# Substitutions in a nanobody against a TfoX N-terminal domain-containing protein

The target was a TfoX N-terminal domain-containing protein from Maricaulaceae.

Target sequence, possibly a single domain of the protein: MAYDPDLVDRMEAALVALGQRPERRRMFGGIALMIGGNMSFGTSRDELHVRVGPDQYVAALAKPGAREMDLTGRVMTGWVTVDGPSDLDDEALSAWAKMTTDFVTTLPVK

Starting nanobody, numbered sequentially along the chain: QVQLVESGGGLVQPGRSLRLSCAASGYIYSDKPKAWYRQAPGKQRELVASIILDDEINYADSVKGRFTISRDNGKNTVYLQMNSLKPEDTAVYYCNVDLKEYWGQGTQVTVSS

In silico complex, binder last:
């Protein structure tokens, strides 16, 4: 499956800058970054999939480029998809990293 | 090469139960998303139930309270317990792993007098 390795490096760096120790995991036909065994965000093809949780969901959908994630054929509440993520500047990517970190660090470590 | 093999389908009377199993062979991480879909004659394939990661379980409205998705990570297997079966549950049921990446060939479930 196709993904942009440079984007994965940038995603990892953004999480590390937030004090996290992400682990790479093959998922969704691409690469996801795991925090304490929980997926935070990942990329596949030309998409970024971000786990933001139910409390941040409406706000996340309002951000530029965000849309509902429906990879199951059904909308996944608490997840958003961003098209063309390699074009995000570092500030925008870090904002997504912050958002997913804020949710995922509330989950039990696995 | 990953293969998914469904089992447990068949013909049953309304009100009865079936348990579908889907065993994965090949190399799959145990925490990959797992789902069951179904396709009735003349209809499009629809999501029945999914487990996304360890903690996000979803059901189609038409099966909530009757169907339960579960998994056994040690056996690399996902299950669908189908209780209180109705004629409208008649379909080919497909196992899916990793969000549309891997599909089984399907197992027929027929609910009829």
């Amino acid at each position: 499956m196709a993904y942009d390795p440079d984007l994965v490096d940038r995603m990892e760096a953004a999480l590390v800058a937030l004090g996290q120790r992400p682990e790479r995991r093959r998922m969704f036909g691409g690469i996801a970054l795991m925090i304490g065994g929980n997926m935070s965000f990942g990329t596949s093809r030309d998409e970024l999939h971000v786990r933001v949780g139910p409390d941040q969901y409406v706000a996340a959908l309002a951000k530029p480029g965000a849309r509902e994630m429906d990879l199951t054929g059904r909308v996944m509440t608490g997840w958003v998809t961003v098209d063309g993520p390699s074009d995000l500047d570092d500030e925008a990517l870090s904002a997504w990293a912050k958002m997913t970190t804020d949710f995922v660090t509330t989950l039990p470590v696995k | 090469q990953v293969q998914l093999v469904e089992s447990g389908g068949g013909l049953v009377q309304p009100g009865r139960s079936l348990r579908l199993s889907c065993a994965a062979s090949g190399y799959i991480y145990s925490d990959k998303p797992k789902a069951w879909y179904r396709q009735a004659p003349g209809k499009q394939r629809e999501l029945v139930a999914s487990i996304i990661l360890d903690d996000e379980i979803n059901y189609a409205d038409s099966v909530k309270g009757r169907f339960t998705i579960s998994r056994d990570n040690g056996k690399n297997t996902v299950y669908l317990q189908m209780n209180s079966l109705k004629p409208e549950d008649t379909a080919v049921y497909y196992c899916n792993v990793d969000l549309k990446e891997y599909w089984g060939q399907g197992t027929q479930v027929t609910v009829s007098s």

All structures and binding outcomes described here were computed, and none was measured.

## P33A and Y59R

Combining P33A in CDR1 with Y59R in CDR2 gave a variant that ranked lower than the starting design. Pro33 had rested against the target's Phe28, while Tyr59 only grazed its Arg74. The variant could not be placed reliably, leaving its contacts unknown. Losing proline's rigidity or bringing a positive charge near Arg74 could each have been responsible.

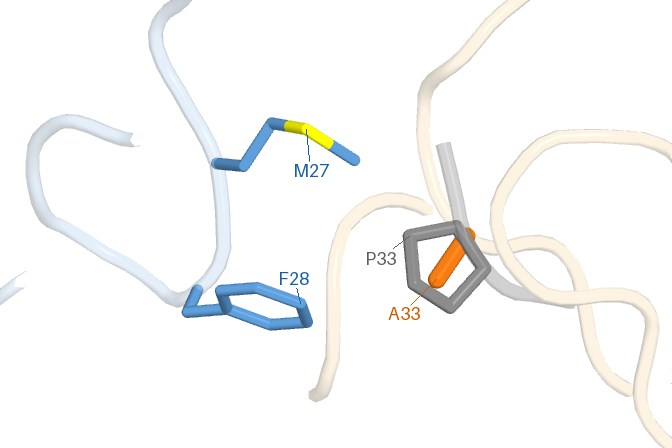
P33A beside target Met27 and Phe28, with the old side chain in gray, the new one in orange and target residues in blue. Throughout, dashed lines are the polar contacts of just the one model drawn; the description keeps to bonds found in a majority of the models.

## I52Y

The predicted effect of I52Y in CDR2 was negative. Ile52 had made a nonpolar contact with target Met76, and no dependable binding mode emerged with tyrosine. The larger ring may have fitted poorly there. The starting design remained the incumbent.

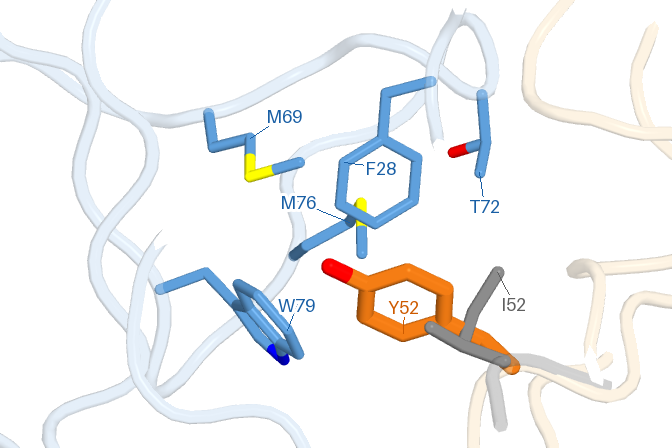
I52Y laid onto the earlier design's pose, among target Phe28, Met69, Thr72, Met76 and Trp79.

## S50D

With S50D in CDR2, computed binding went up. Ser50 had lacked a consistent partner, whereas Asp50 lay against target Arg74 and formed a salt bridge with it, the likely source of the gain. The binder's Asn58 also met Arg74, and its Leu53 lost contact with target Met39. This variant became the incumbent.

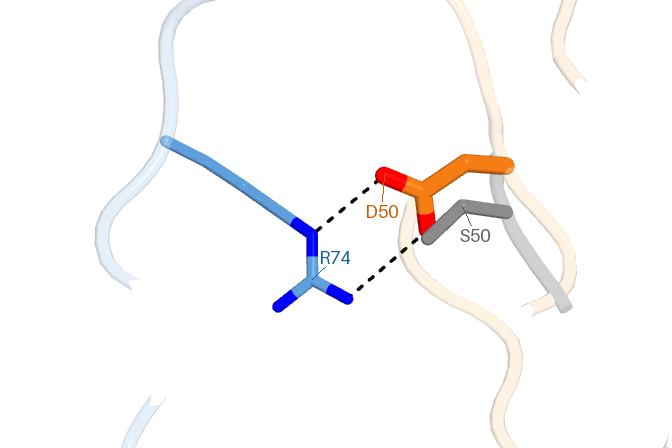
S50D beside target Arg74.

## Y29R and L99Y

The pair of Y29R in CDR1 and L99Y in CDR3 was far inferior by the score. Tyr29 had leaned on target Arg25, and Leu99 on target Phe28 and Leu71. The variant had no trustworthy pose. Arg29 may have been repelled by Arg25, or the hydroxyl of Tyr99 may have been unwelcome in a hydrophobic patch.

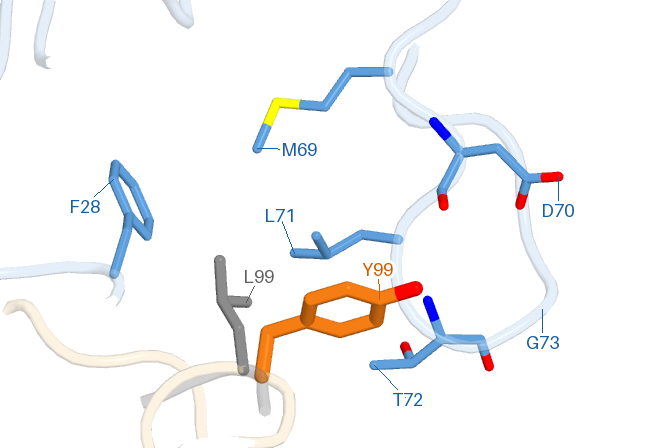
L99Y overlaid on the earlier design's pose, near target Phe28, Met69, Leu71 and Thr72.

## D31I

D31I in CDR1 was expected to hurt considerably. Asp31 had formed a salt bridge with target Arg25, which a hydrocarbon side chain cannot do. Loss of that attraction was a plausible cause, although the modelled complex was too uncertain to show where Ile31 went.

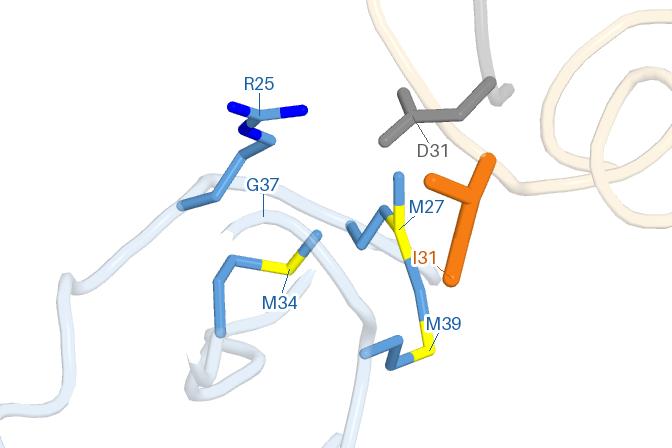
D31I laid onto the earlier design's pose, near target Arg25, Met27, Met34 and Met39.

## K32Y, D50S and K100P

A variant with K32Y in CDR1, D50S in CDR2 and K100P in CDR3 ranked much lower than the incumbent. Lys32 had hydrogen-bonded to the backbone of target Arg26, Asp50 had paired with target Arg74, and Lys100 had held no lasting contact. No reliable pose was found. Returning to Ser50 undid an earlier gain, but the other substitutions may have added to the cost.

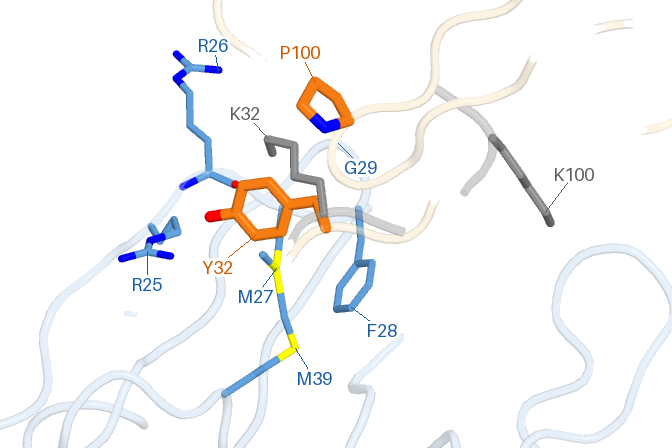
K32Y and K100P overlaid on the earlier design's pose, with target Arg25 through Gly29 and Met39.

## D50Q

Computed binding fell sharply with D50Q. Glutamine can form hydrogen bonds but lacks the charge with which Asp50 held target Arg74, and the variant's placement was uncertain. Since serine and glutamine both trailed aspartate, this CDR2 position appeared to need a negative charge more than polarity alone.

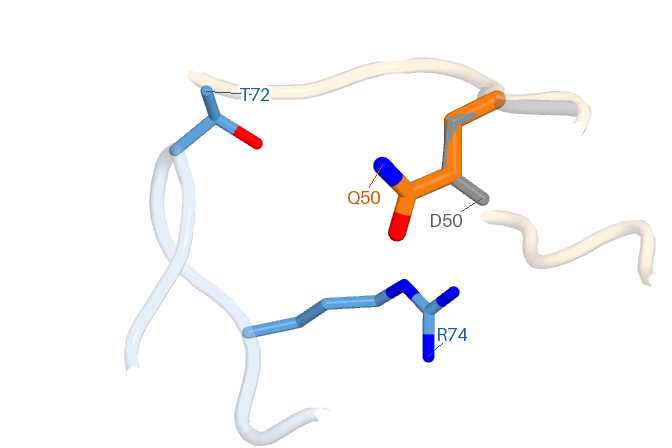
D50Q laid onto the earlier design's pose, beside target Thr72 and Arg74.

## L99F

L99F in CDR3 was superior by the score. Leu99 had touched target Phe28 and Leu71; Phe99 kept both and also reached target Met27, Met69, Thr72 and Met76. A broad aromatic ring probably filled this methionine-rich surface more completely than leucine did. Phe99 joined Asp50 in the incumbent.

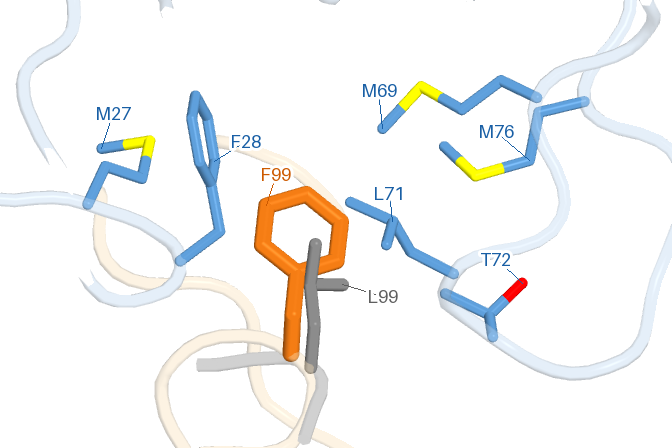
L99F among target Met27, Phe28, Met69, Leu71, Thr72 and Met76.

## D31Q and I52T

Together, D31Q in CDR1 and I52T in CDR2 had a strongly negative predicted effect. Gln31 gave up the salt bridge to target Arg25 and merely brushed target Met27, Gly37 and Lys110. Thr52 exchanged packing against target Met76 for a glancing contact with target Arg74. The binder shifted, losing the hydrogen bond from Lys32 to the target's Arg26 backbone and the contact of Phe99 with target Met27. The costs of the lost charge and the smaller nonpolar surface could not be separated.

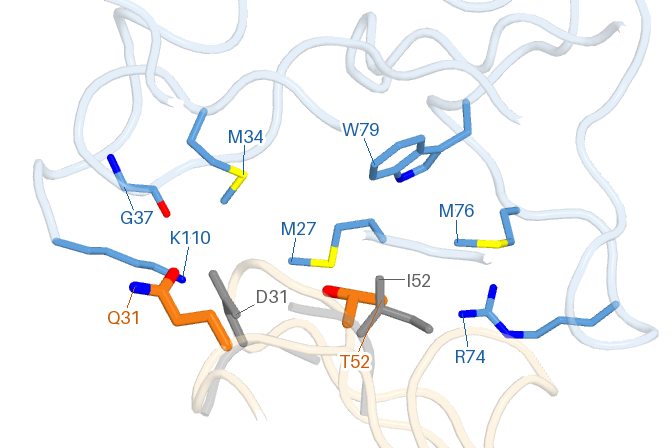
D31Q and I52T with target Met27, Gly37, Arg74, Met76 and Lys110.

## N58W and K100I

The variant carrying N58W in CDR2 and K100I in CDR3 ranked higher. Each new residue kept its predecessor's partner: target Arg74 for Trp58 and target Leu71 for Ile100. Elsewhere, Asp54 gained a salt bridge with target Lys110, and Phe99 parted from Leu71. An indole offers arginine a wide face, and isoleucine suits a leucine neighbour, so either substitution might have helped. Both were carried forward.

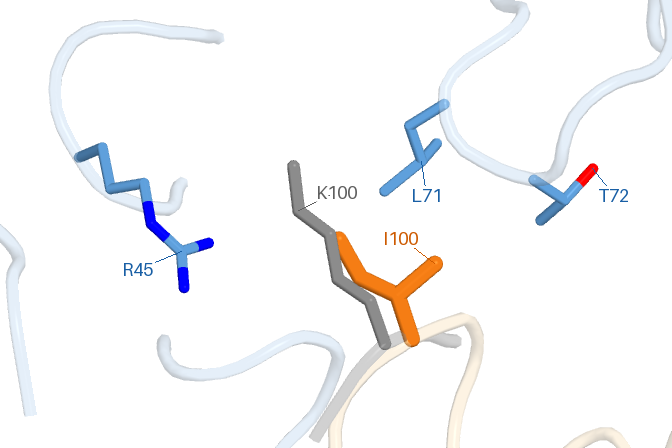
K100I near target Arg45, Leu71 and Thr72.

## K32S, L53Y and D98N

Computed binding rose greatly with K32S in CDR1, L53Y in CDR2 and D98N in CDR3. Ser32 dropped the lysine's hydrogen bond to the backbone of target Arg26, but Asn98 now bonded to that backbone. Like the aspartate before it, Asn98 lay against target Met27 and bonded to the backbone of target Phe28, here through its own main chain. Leu53 had touched only target Trp79, whereas the larger Tyr53 also covered target Met39 and Arg51.

The pose changed, bringing Tyr27 against target Arg25 with a hydrogen bond and letting Tyr29 bond to target Glu23. The salt bridges from Asp31 to target Arg25 and from Asp54 to target Lys110 disappeared, as did the contact of Phe99 with target Met69. The gain may have come from this rearrangement as a whole, and no single substitution could be credited. All three entered the incumbent.

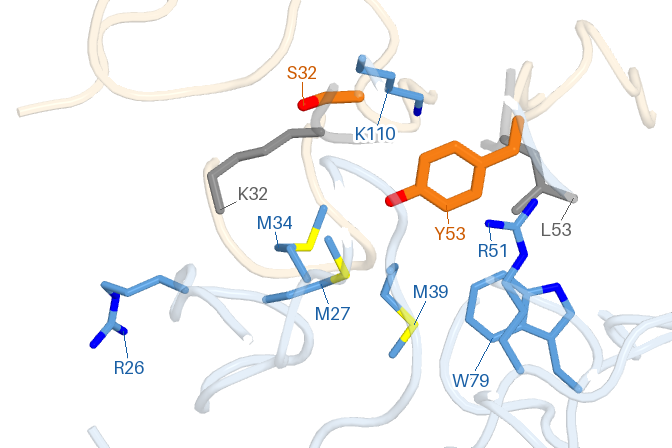
L53Y and K32S with target Arg26, Met27, Met39, Arg51 and Trp79.

## Y53L, W58N and F99L

Restoring starting residues through Y53L and W58N in CDR2 and F99L in CDR3 was expected to hurt badly. Leu53 kept target Arg51 but lost target Met39 and Trp79, while Asn58 still met target Arg74. Leu99 traded target Trp79 for Met39 and lost the main-chain hydrogen bond to target Phe28. Some CDR1 packing also vanished. The result suggested that the aromatic side chains were valuable as a group.

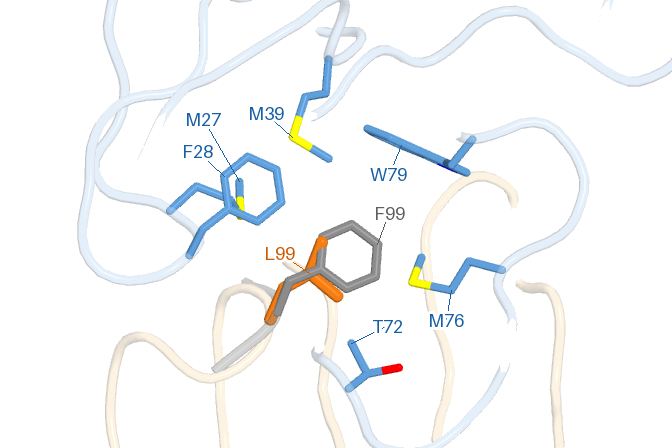
F99L among target Met27, Phe28, Met39, Thr72, Met76 and Trp79.

## E101I

E101I in CDR3 ranked far below the incumbent. Glu101 had formed a salt bridge with target Arg26 and hydrogen bonds to the target backbone at Met27, Gly29 and Gly30. Ile101 still lay against Arg26, Met27 and Gly29 but made none of those bonds. Glycines leave backbone amides accessible to a carboxylate, and nonpolar contact apparently could not compensate.

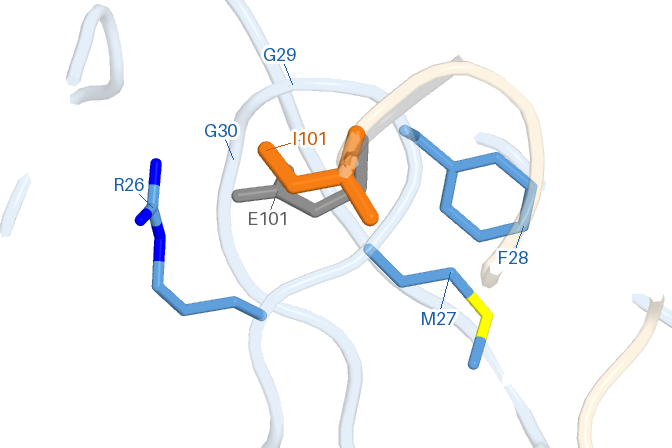
E101I beside target Arg26, Met27, Phe28, Gly29 and Gly30.

## N98W

By the score, N98W in CDR3 was markedly inferior. Asn98 had bonded along the target backbone at Arg26 and Phe28, whereas Trp98 met target Ser44, His49 and Leu71 in an altered pose. The binder's Val2 reached Phe28 and its Tyr29 moved onto target Arg26 and Met27, while CDR1 hydrogen bonds to target Glu23 and Arg25 were lost. The indole was probably too bulky for the asparagine's site.

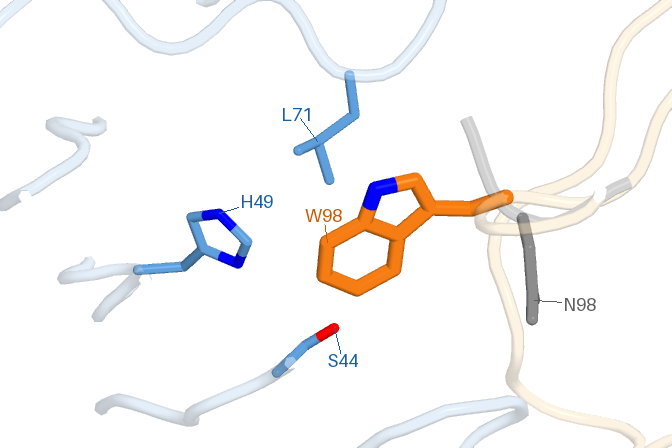
N98W with the old binder laid onto the new pose, near target Ser44, His49 and Leu71.

## Y53D, D54N and F99Y

The predicted effect was negative when Y53D and D54N in CDR2 were combined with F99Y in CDR3. Asp53 replaced the tyrosine's packing with salt bridges to target Arg51 and Lys110. Asp54 had only skimmed Arg51, and Asn54 had no stable partner. Tyr99 retained target Phe28, Thr72 and Met76 but lost target Met27 and Trp79, and Tyr27 let go of target Arg25. The new salt bridges seemingly did not repay these losses.

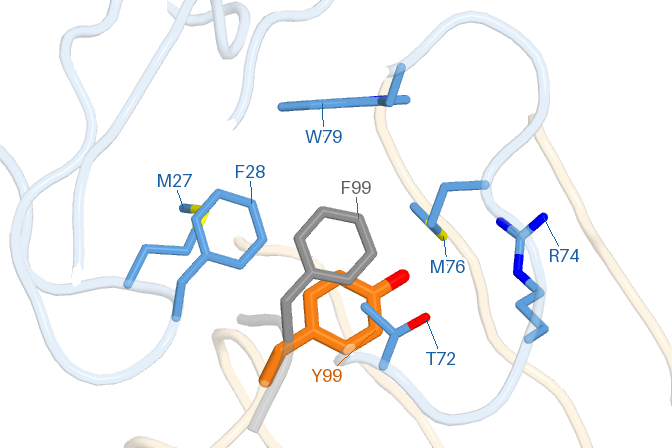
F99Y among target Met27, Phe28, Thr72, Met76 and Trp79.

## Y102N

Y102N in CDR3 sent computed binding steeply down. Tyr102 had made only marginal contact with target Arg26 and Asn102 had no persistent partner, so direct contacts did not explain the size of the drop. The binder moved, separating Tyr27 from target Arg25 and Tyr29 from target Met34. The ring may have supported the binder's own loop arrangement.

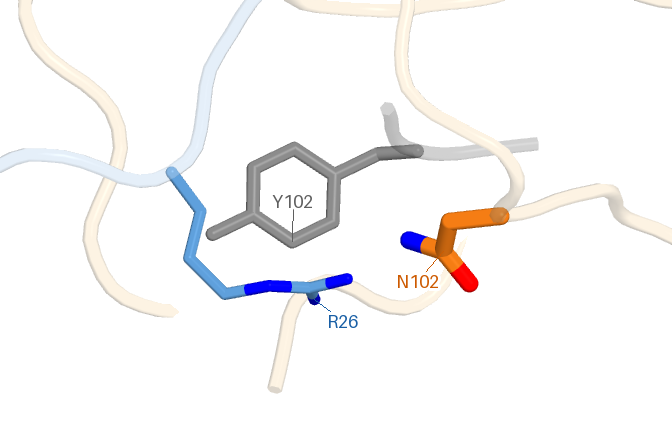
Y102N beside target Arg26.

## I100V

I100V in CDR3 left the ranking essentially unchanged. Valine touched target Phe28 and Leu71 just as isoleucine had, suggesting that the extra carbon contributed little. The incumbent kept Ile100.

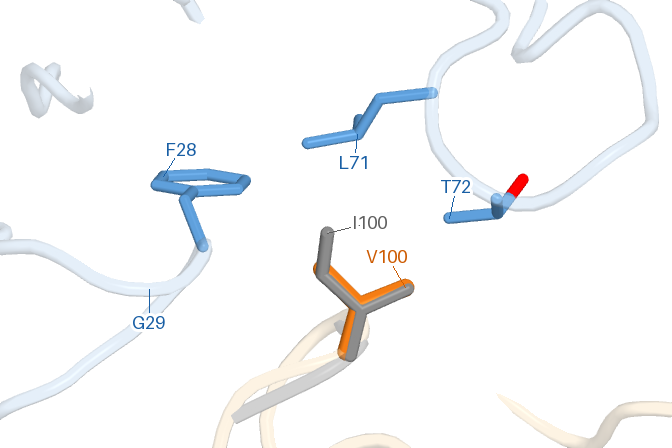
I100V near target Phe28, Gly29, Leu71 and Thr72.

## I52W

The I52W variant ranked much lower. In CDR2, Trp52 preserved the contact with target Met76 and added target Trp79, and Phe99 in CDR3 gained target Met39. However, Tyr27 lost its hold on target Arg25, and Tyr29 left target Met34. As with tyrosine earlier, a large ring at position 52 seemed to disturb how the binder sat.

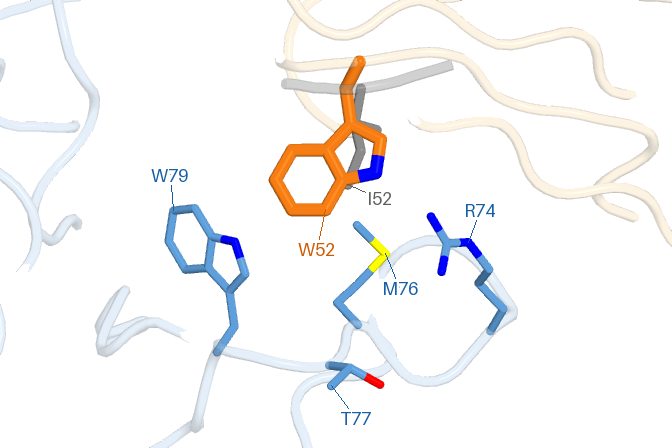
I52W beside target Arg74, Met76, Thr77 and Trp79.

## Y27A and E101L

Y27A in CDR1 with E101L in CDR3 was inferior by the score. Ala27 retained nothing of the tyrosine's hydrogen bonds to target Glu23 and Arg25. Leu101 stayed against target Arg26 and Met27 without the glutamate's salt bridge or backbone bonds. Asp54 gained a salt bridge to target Arg51, while Tyr29 lost target Met34 and Gly37. The missing polar bonds were the likely cost, though the contacts did not explain why the drop was smaller than with E101I alone.

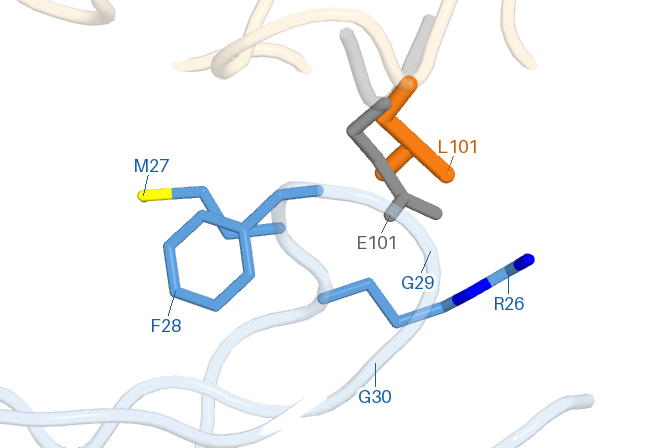
E101L beside target Arg26, Met27, Phe28, Gly29 and Gly30.

## The resulting design

The best design overall carried K32S, S50D, L53Y, N58W, D98N, L99F and K100I. It ranked far higher than the starting nanobody, and its interface was predicted with confidence.

Final sequence: QVQLVESGGGLVQPGRSLRLSCAASGYIYSDSPKAWYRQAPGKQRELVADIIYDDEIWYADSVKGRFTISRDNGKNTVYLQMNSLKPEDTAVYYCNVNFIEYWGQGTQVTVSS

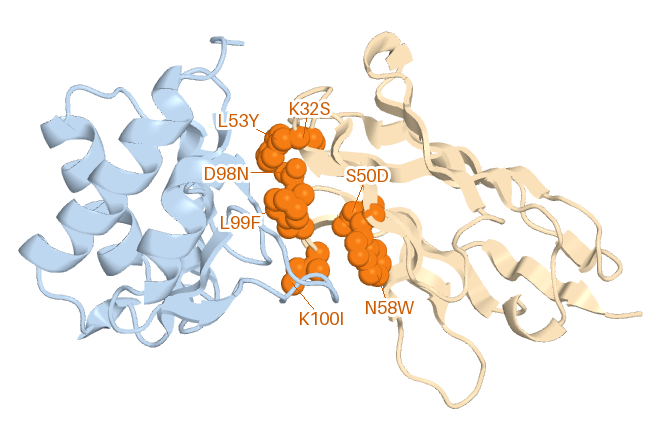
The whole final complex, with the target in pale blue, the binder in pale orange and side chains that differ from the start as orange spheres.

## What this target wants from a binder

The predictions favored a CDR3 that hydrogen-bonded to the target backbone from Arg26 to Gly30, using a compact asparagine at 98 and a glutamate at 101 that also paired with Arg26. Alongside, they favored phenylalanine at 99 for the target's hydrophobic Met27, Phe28, Met76 and Trp79, and either isoleucine or valine at 100.

In CDR2, the preference was for aspartate at 50 opposite target Arg74, which the binder's Leu47, Glu56 and Trp58 also engaged, and for a medium-sized nonpolar isoleucine at 52. The best design also set Tyr53 against target Met39, Arg51 and Trp79, and framework Tyr37 against target Thr72. Tyr53 and Trp58 were only ever tested alongside other substitutions.

In CDR1, the predictions favored tyrosines at 27 and 29 facing target Glu23 and Arg25, although neither was changed alone. They also favored an acid at 31, which paired first with Arg25 and finally with target Lys110.

They argued against removing the charges at binder positions 31, 50 and 101, placing bulky rings at 52 or 98, and assuming that a peripheral residue such as Tyr102 was dispensable. New local contacts did not ensure better computed binding, and several variants that gained them lost part of the CDR1 interface.